Engineer: The target is the phage gp6-like head-tail connector protein from Vibrio: MLDLVKVKNQCSIDDDITEHDQQLTLYLSAAKRAVENYLNRPVYWTQEEVPQDPELVPENAFVAREDTELAVLLLIGHWFAHREAVTENSVKTLPLGVSFLLDFDRDINL

The starting minibinder is: QSPIDKEVFAALLILAMIAYDRKGKASEEMRELLQEIISLIEDNGGEITDEVMEELMKKLRTFIKEEKKKRKQ

Structure prediction before any mutation:
């Protein structure tokens, strides 16, 4: 489960150091949104977030797994190391993954 | 052309394989590759060192080579 403890561990920040908590919280929110936009589907980040009424759950919804959480942590670690501002434009630059996937398919078909 | 940061590349690779799996397009070999990559990164404390990156790329190149052989048959 993604929490500030895991984020701090990814960034090599001791739990008792709170100087960056607000920035890391913003990065966590931004990374989650970036992943949601990349996967282009609703994402539940914990099982508790999933509505109990199955009719309220979108058909294409995705529940985050360890691989999804690792991707978020890698993004946050990158942004913290470079202390870059995260914006909706930063989310739109994630098409590199789509470009990689298209090159992957092209290489296989050739 | 700027090189992609190692952490961003790894994150994008993971997300691409997740997206393939969710669309029913992932082979068993691709799922195995994803697990190997996750284990590699986690065994190194979530850090993408030059050594981790080299091993990641080796696994990826091997996977692509094997997939190309299957498609030529």
């Amino acid at each position: 489960m993604l929490d500030l403890v895991k984020v701090k561990n990814q960034c090599s920040i001791d739990d008792d150091i709170t100087e960056h908590d607000q920035q890391l919280t913003l990065y966590l929110s931004a990374a989650k949104r970036a992943v949601e936009n990349y996967l282009n589907r609703p994402v539940y980040w914990t099982q508790e977030e999933v509505p109990q009424d199955p009719e309220l759950v979108p058909e294409n919804a995705f529940v985050a797994r360890e691989d999804t959480e690792l991707a978020v942590l890698l993004l946050i670690g990158h942004w913290f190391a470079h202390r870059e501002a995260v914006t909706e434009n930063s989310v739109k630059t994630l098409p590199l993954g789509v470009s990689f996937l298209l090159d992957f398919d092209r290489d296989i078909n050739l | 052309q700027s090189p992609i940061d190692k952490e961003v590349f790894a994150a994008l690779l993971i997300l691409a394989m997740i997206a393939y799996d969710r669309k029913g397009k992932a082979s068993e070999e691709m799922r195995e590759l994803l697990q190997e990559i996750i284990s590699l990164i986690e065994d190194n404390g979530g850090e993408i060192t030059d050594e981790v990156m080299e091993e990641l790329m080796k696994k990826l190149r091997t996977f692509i080579k094997e997939e190309k052989k299957k498609r030529k048959q």

Analyst: Every structure and outcome here is a computed prediction, not a measurement.

Engineer: Is M30L+I38L likely to make the binder stickier toward the target?

Analyst: No, likely far less sticky. Both positions lie in the binder's second helix, where M30 rests on target F104 and I38 on target D67 and L70. The variant has no reliable bound pose. These swaps keep the hydrophobic character, so shape may matter, but neither can be blamed alone.

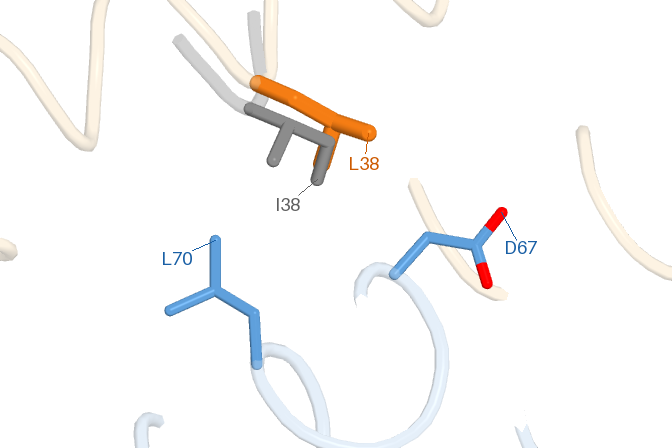
I38L near target D67 and L70, with the old side chain gray, the new one orange and target residues blue. Dashes in these pictures mark polar contacts in a single prediction; the description keeps to bonds found in a majority of the models.

Engineer: Up, down, or flat: binding after V8N+E67I?

Analyst: Sharply down, in the prediction. Binder V8, in the first helix, lies against target H78, while binder E67, in the third, only grazes target I108. With a polar amide at the first site and no charge at the second, the model finds no convincing complex, leaving the cause open.

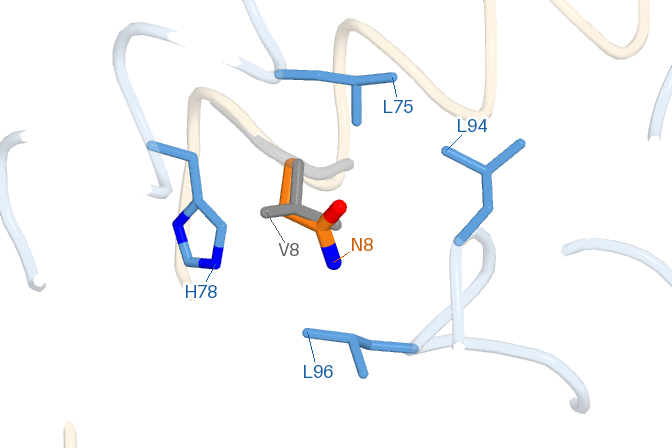
V8N with target L75, H78, L94 and L96.

Engineer: In the model, does L33A+I64K tighten or loosen the complex?

Analyst: It tightens the modelled complex, and this variant becomes the parent. Binder position 33, in the second helix, has no lasting target contact either way. In the third helix, I64 leans on target D107, whereas K64 forms a salt bridge with target D105 and a hydrogen bond to the L102 backbone. Lysine plausibly suits that acidic stretch. The pose also shifts: binder F9 and L13 leave target F100, F9 and L60 meet target L101, and Y20 loses its hydrogen bond to D105.

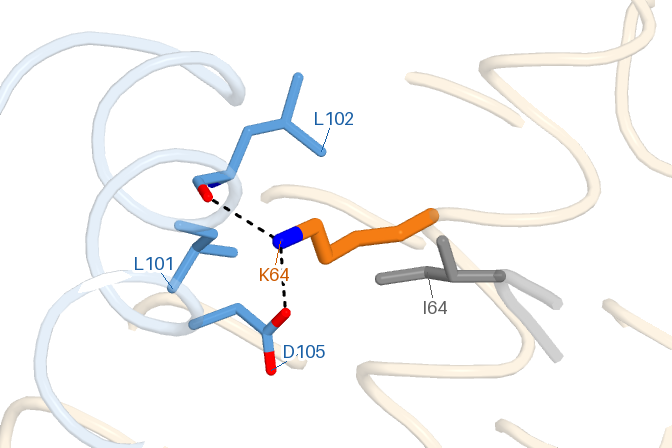
I64K with target L101, L102 and D105, the old binder laid onto the new pose.

Engineer: Should R22L+I38V make the binder stickier?

Analyst: Yes, likely stickier, so both edits carry forward. Binder R22, in the first helix, touches target F62 but holds its positive charge near target R41. Leucine packs against both, presumably relieving the repulsion. The smaller V38 keeps isoleucine's contacts with target E66, D67 and L70.

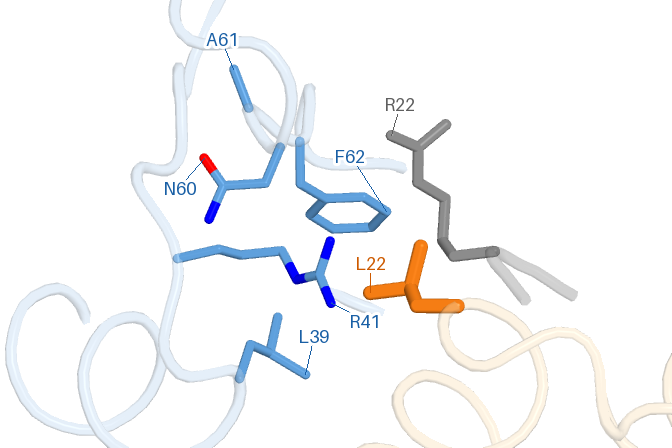
R22L with target L39, R41 and F62.

Engineer: Which way does binding go with L12W+I18Y?

Analyst: Far down, by prediction. In the binder's first helix, L12 touches target L94, and I18 nestles among target L39, F62, D67 and T68. No dependable pose remains with the aromatic replacements, and either could be too bulky.

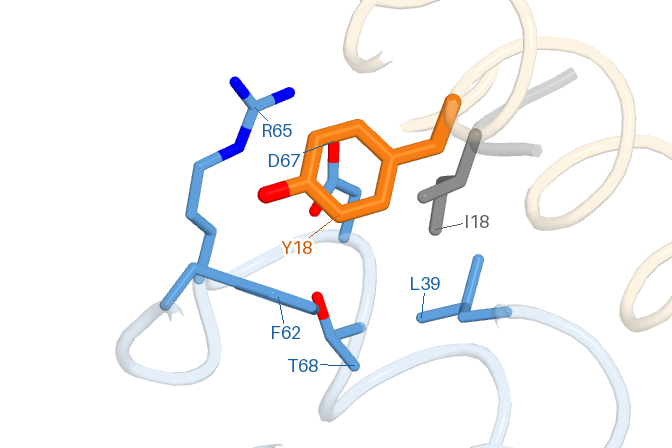
I18Y among target L39, F62, D67 and T68.

Engineer: Does L15Q+M30W tighten or loosen the complex?

Analyst: It loosens the modelled complex greatly, leaving no trustworthy pose. Binder L15, midway along the first helix, sits against target V35, Y38 and A71, a hydrophobic patch probably ill suited to glutamine. However, binder M30, which touches target F104, is now replaced in both this variant and the earlier losing one, so it may also matter.

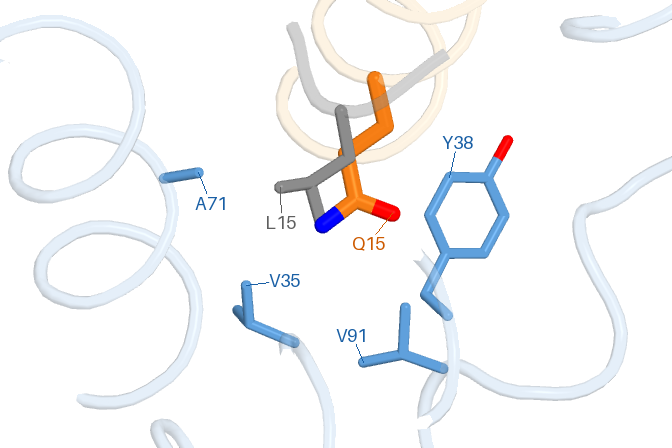
L15Q with target V35, Y38 and A71, the variant laid onto the earlier design's pose.

Engineer: Is A11P+V38S likely to make it stickier?

Analyst: No, likely much less sticky. Binder P11 keeps alanine's contacts with target A71, L74 and L75, but proline lacks the backbone NH a helix needs and may strain the first helix. Binder S38 only skims target D67 and L70, where valine packs. In the binder's loop, G46 loses its backbone hydrogen bond to target Q10, and I48 leaves target L74.

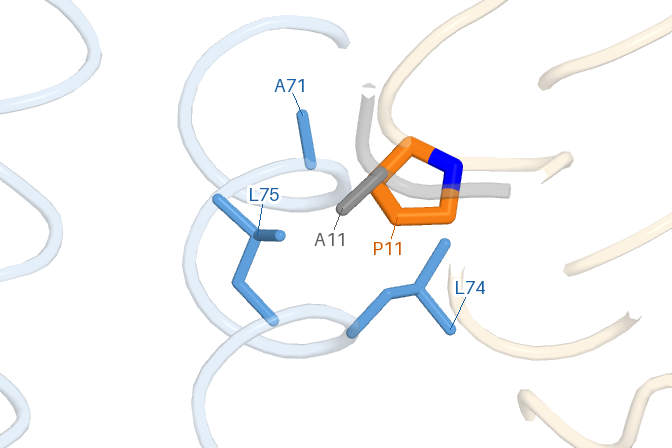
A11P against target A71, L74 and L75.

Engineer: Up, down, or flat after V8E+E42H?

Analyst: Predicted up, making this the new parent. In the binder's second helix, E42 sits near the like charge of target E66, while histidine hydrogen bonds to it. Binder E8 lies against target H78 as valine does. Its neighbor E7 gains hydrogen bonds to target Q10 and the H78 backbone, and packs on G77. Either site could supply the gain.

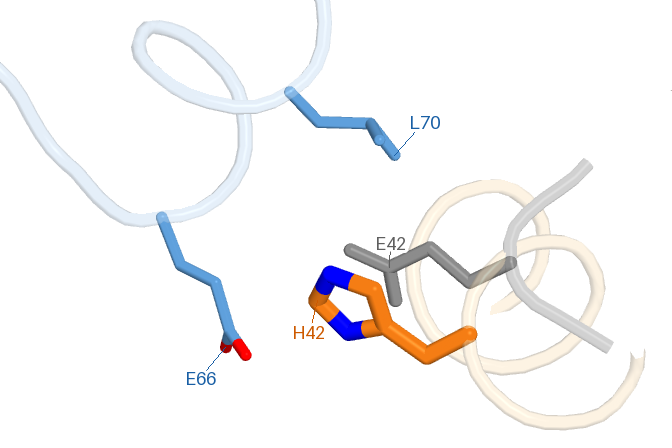
E42H beside target E66 and L70.

Engineer: Does the complex tighten or loosen with K25E+H42E?

Analyst: Neither; the modelled complex is about as tight, and the parent stays. Binder position 25, in a loop, has no steady target contact with either charge. Restoring E42 trades the hydrogen bond to target E66 for like charges again. That suggests H42 is dispensable, though new contacts, such as binder F9 with target F104, might compensate.

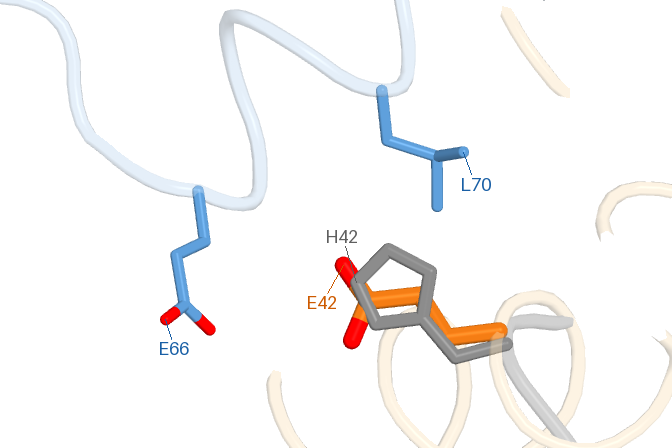
H42E beside target E66 and L70.

Engineer: Would L22A+L60I make the binder stickier?

Analyst: No, likely unchanged. Binder A22 gives up leucine's contact with target L39 but still reaches R41 and F62. Binder I60, in the third helix, just brushes target L102, where leucine has no regular partner. Avoiding a positive charge may matter more at position 22 than filling space.

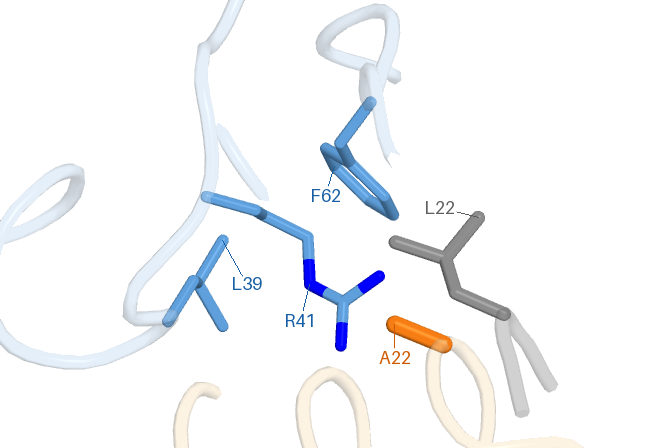
L22A with target L39, R41 and F62.

Engineer: Is binding up, down, or flat with A16Q+L60I?

Analyst: Flat, as computed. Binder A16, in the first helix, hardly reaches target Y38. Glutamine packs against target Y38, V98, F100 and L101 and hydrogen bonds to the backbone of G97, V98 and L101, while binder I60 makes no steady contact. The added contacts bring no clear gain, perhaps because stripping water from an amide costs what its bonds repay.

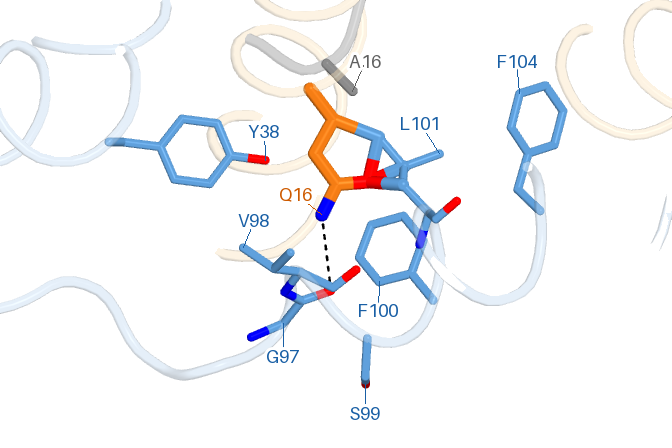
A16Q with target Y38, G97, V98, F100 and L101.

Engineer: Does F9G+L13I tighten or loosen things?

Analyst: It loosens the modelled complex. Neither first-helix position holds a steady target contact, before or after, so direct contacts explain little. Binder L12 does lose target G97, but that also happens in variants with flat outcomes. Glycine and isoleucine both favor helices less than the residues they replace, which might unsettle this one.

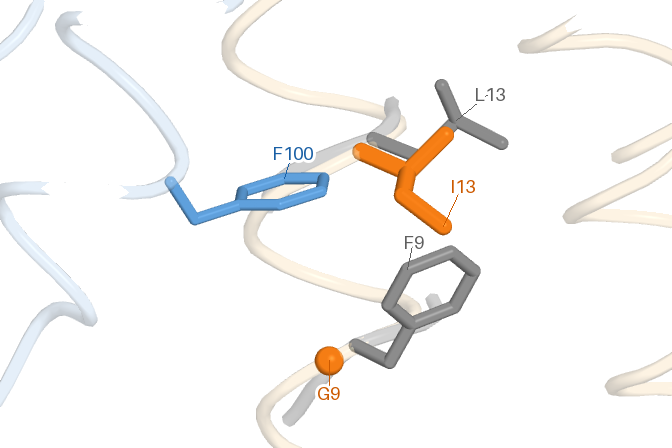
F9G+L13I with target F100.

Engineer: Is L15I+K25W likely to add stickiness?

Analyst: No, likely about the same. Binder I15 keeps target Y38 and A71 and exchanges V35 for L94, while W25 in the loop finds no lasting partner. The patch under position 15 appears to accept another aliphatic side chain of the same size.

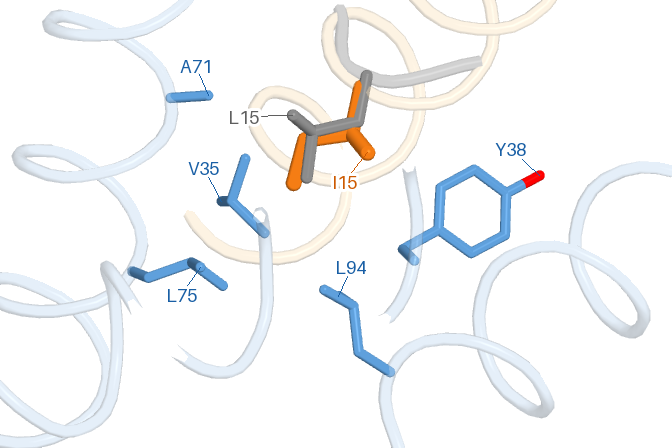
L15I with target V35, Y38, A71 and L94.

Engineer: Up, down, or flat for L34N+F63M?

Analyst: Predicted flat. In the binder's second helix, L34 packs against target D67, and asparagine hydrogen bonds to it instead, a reasonable exchange beside a carboxylate. Binder position 63, in the third helix, has no steady target contact with either residue.

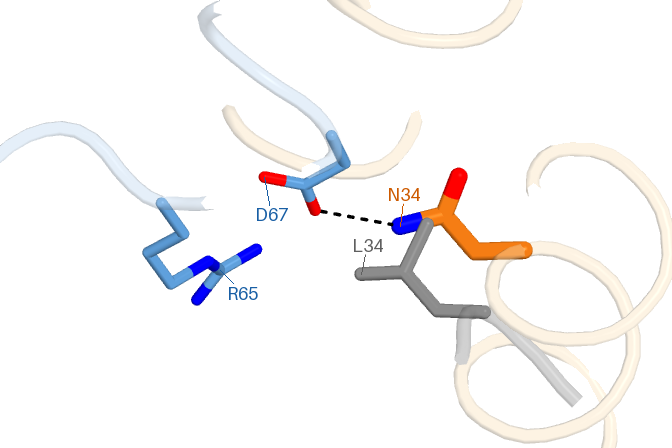
L34N with target R65 and D67.

Engineer: Is the complex tighter or looser with D5E+L22Y?

Analyst: Much looser, in the model. Binder D5, in the loop before the first helix, hydrogen bonds to target H78 and packs against H78 and H82; the longer glutamate scarcely meets H78. Binder Y22 gains hydrogen bonds to target R41 and the N60 backbone but loses L39. Binder I18 also leaves L39, and E7 loses target Q10 and G77. Edits at both ends may unseat the first helix.

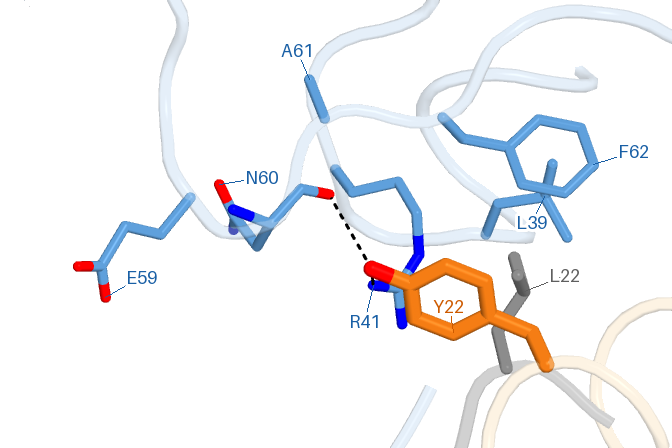
L22Y with target L39, R41, N60 and F62.

Engineer: Should L34V+E67G make the binder stickier?

Analyst: No, likely less sticky. Binder V34 still packs against target D67. Binder E67 has no steady target contact, and glycine there only grazes target D105. Farther off, binder D5 loses target H82, and E7 loses Q10 and G77. Weaker helix formers may be responsible, since the edited residues' own contacts hardly change.

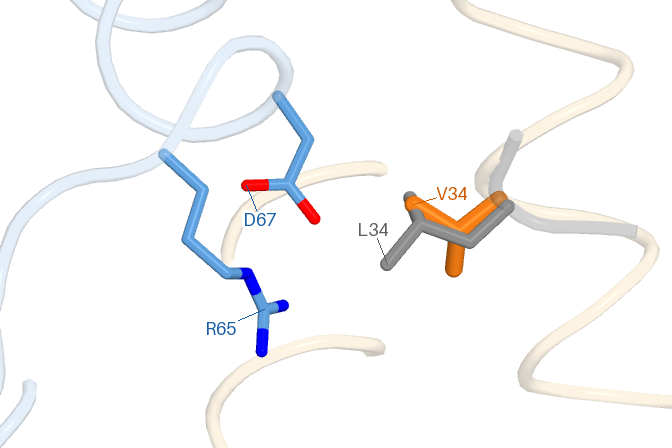
L34V with target R65 and D67.

Engineer: Where does binding go after I4Y+A11E: up, down, or flat?

Analyst: Steeply down, by prediction, with no credible pose. Binder I4, in the opening loop, has no steady target contact, whereas A11 fits against target A71 and L75. Pushing a larger, charged side chain into that hydrophobic spot is the likelier problem, though it isn't tested alone.

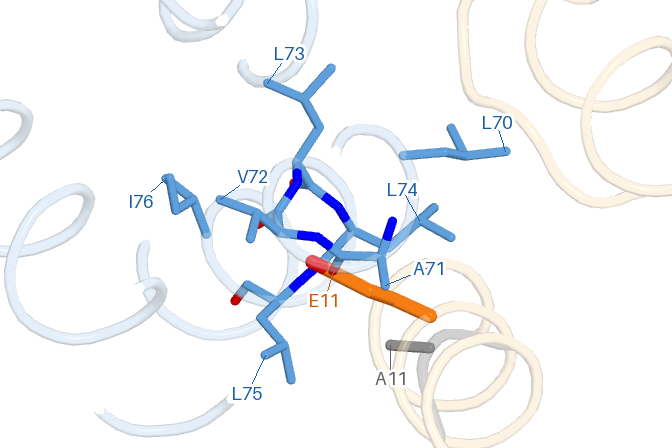
A11E with target A71, L74 and L75, the variant laid onto the earlier design's pose.

Engineer: Does D5G+L15W tighten or loosen the complex?

Analyst: It loosens the modelled complex severely, and no pose is reliable. Glycine removes the binder side chain that holds target H78 and H82, and tryptophan may overfill leucine's place against target V35, Y38 and A71. Either could account for the loss.

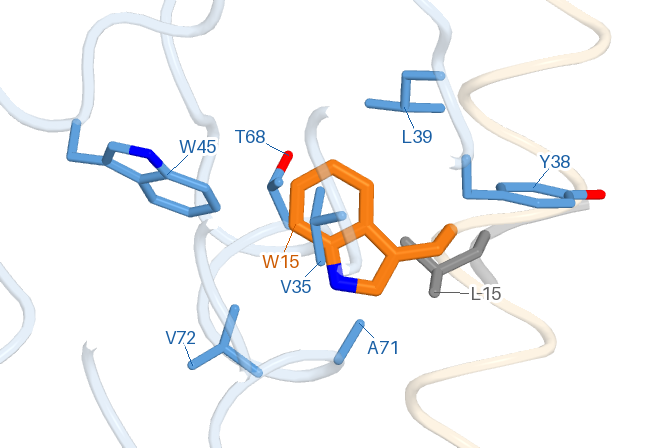
L15W with target V35, Y38 and A71, the variant laid onto the earlier design's pose.

Engineer: Which design comes out best overall?

Analyst: The parent carrying V8E+R22L+L33A+I38V+E42H+I64K. Its interface is confidently modelled, and it is predicted to bind far better than the start. Its sequence is: QSPIDKEEFAALLILAMIAYDLKGKASEEMREALQEIVSLIHDNGGEITDEVMEELMKKLRTFKKEEKKKRKQ

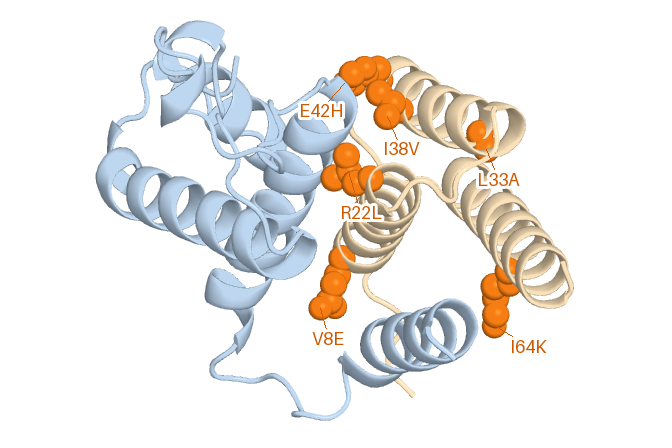
The final complex, target pale blue and binder pale orange, with side chains that differ from the start as orange spheres.

Engineer: What does this target want from a binder?

Analyst: With the caution that every edit is tested in a pair, the predictions favor a first helix with a closely fitted hydrophobic face. That means small A11 against target A71 and L75, I14 against L70 and A71, leucine or isoleucine at 15 against Y38 and A71, and I18 against L39 and F62. Polar residues flank it: binder D5, E7 and E8 around target H78, and binder D21 in a salt bridge with target R65. Beside target R41, binder position 22 does well with leucine or alanine.

In the second helix, binder V38 and I41 cover target L70, while the following loop's G46 and I48 meet target Q10 and L74. Binder positions 34 and 42 allow some choice. K64 arrives with a predicted gain, although its salt bridge does not persist in the final model.

The predictions lean against large aromatics at binder positions 12, 15, 18 and 22, proline or charge at 11, glutamine at 15, glycine within helices, and replacing D5 or M30. They also lean against putting a positive charge beside target R41.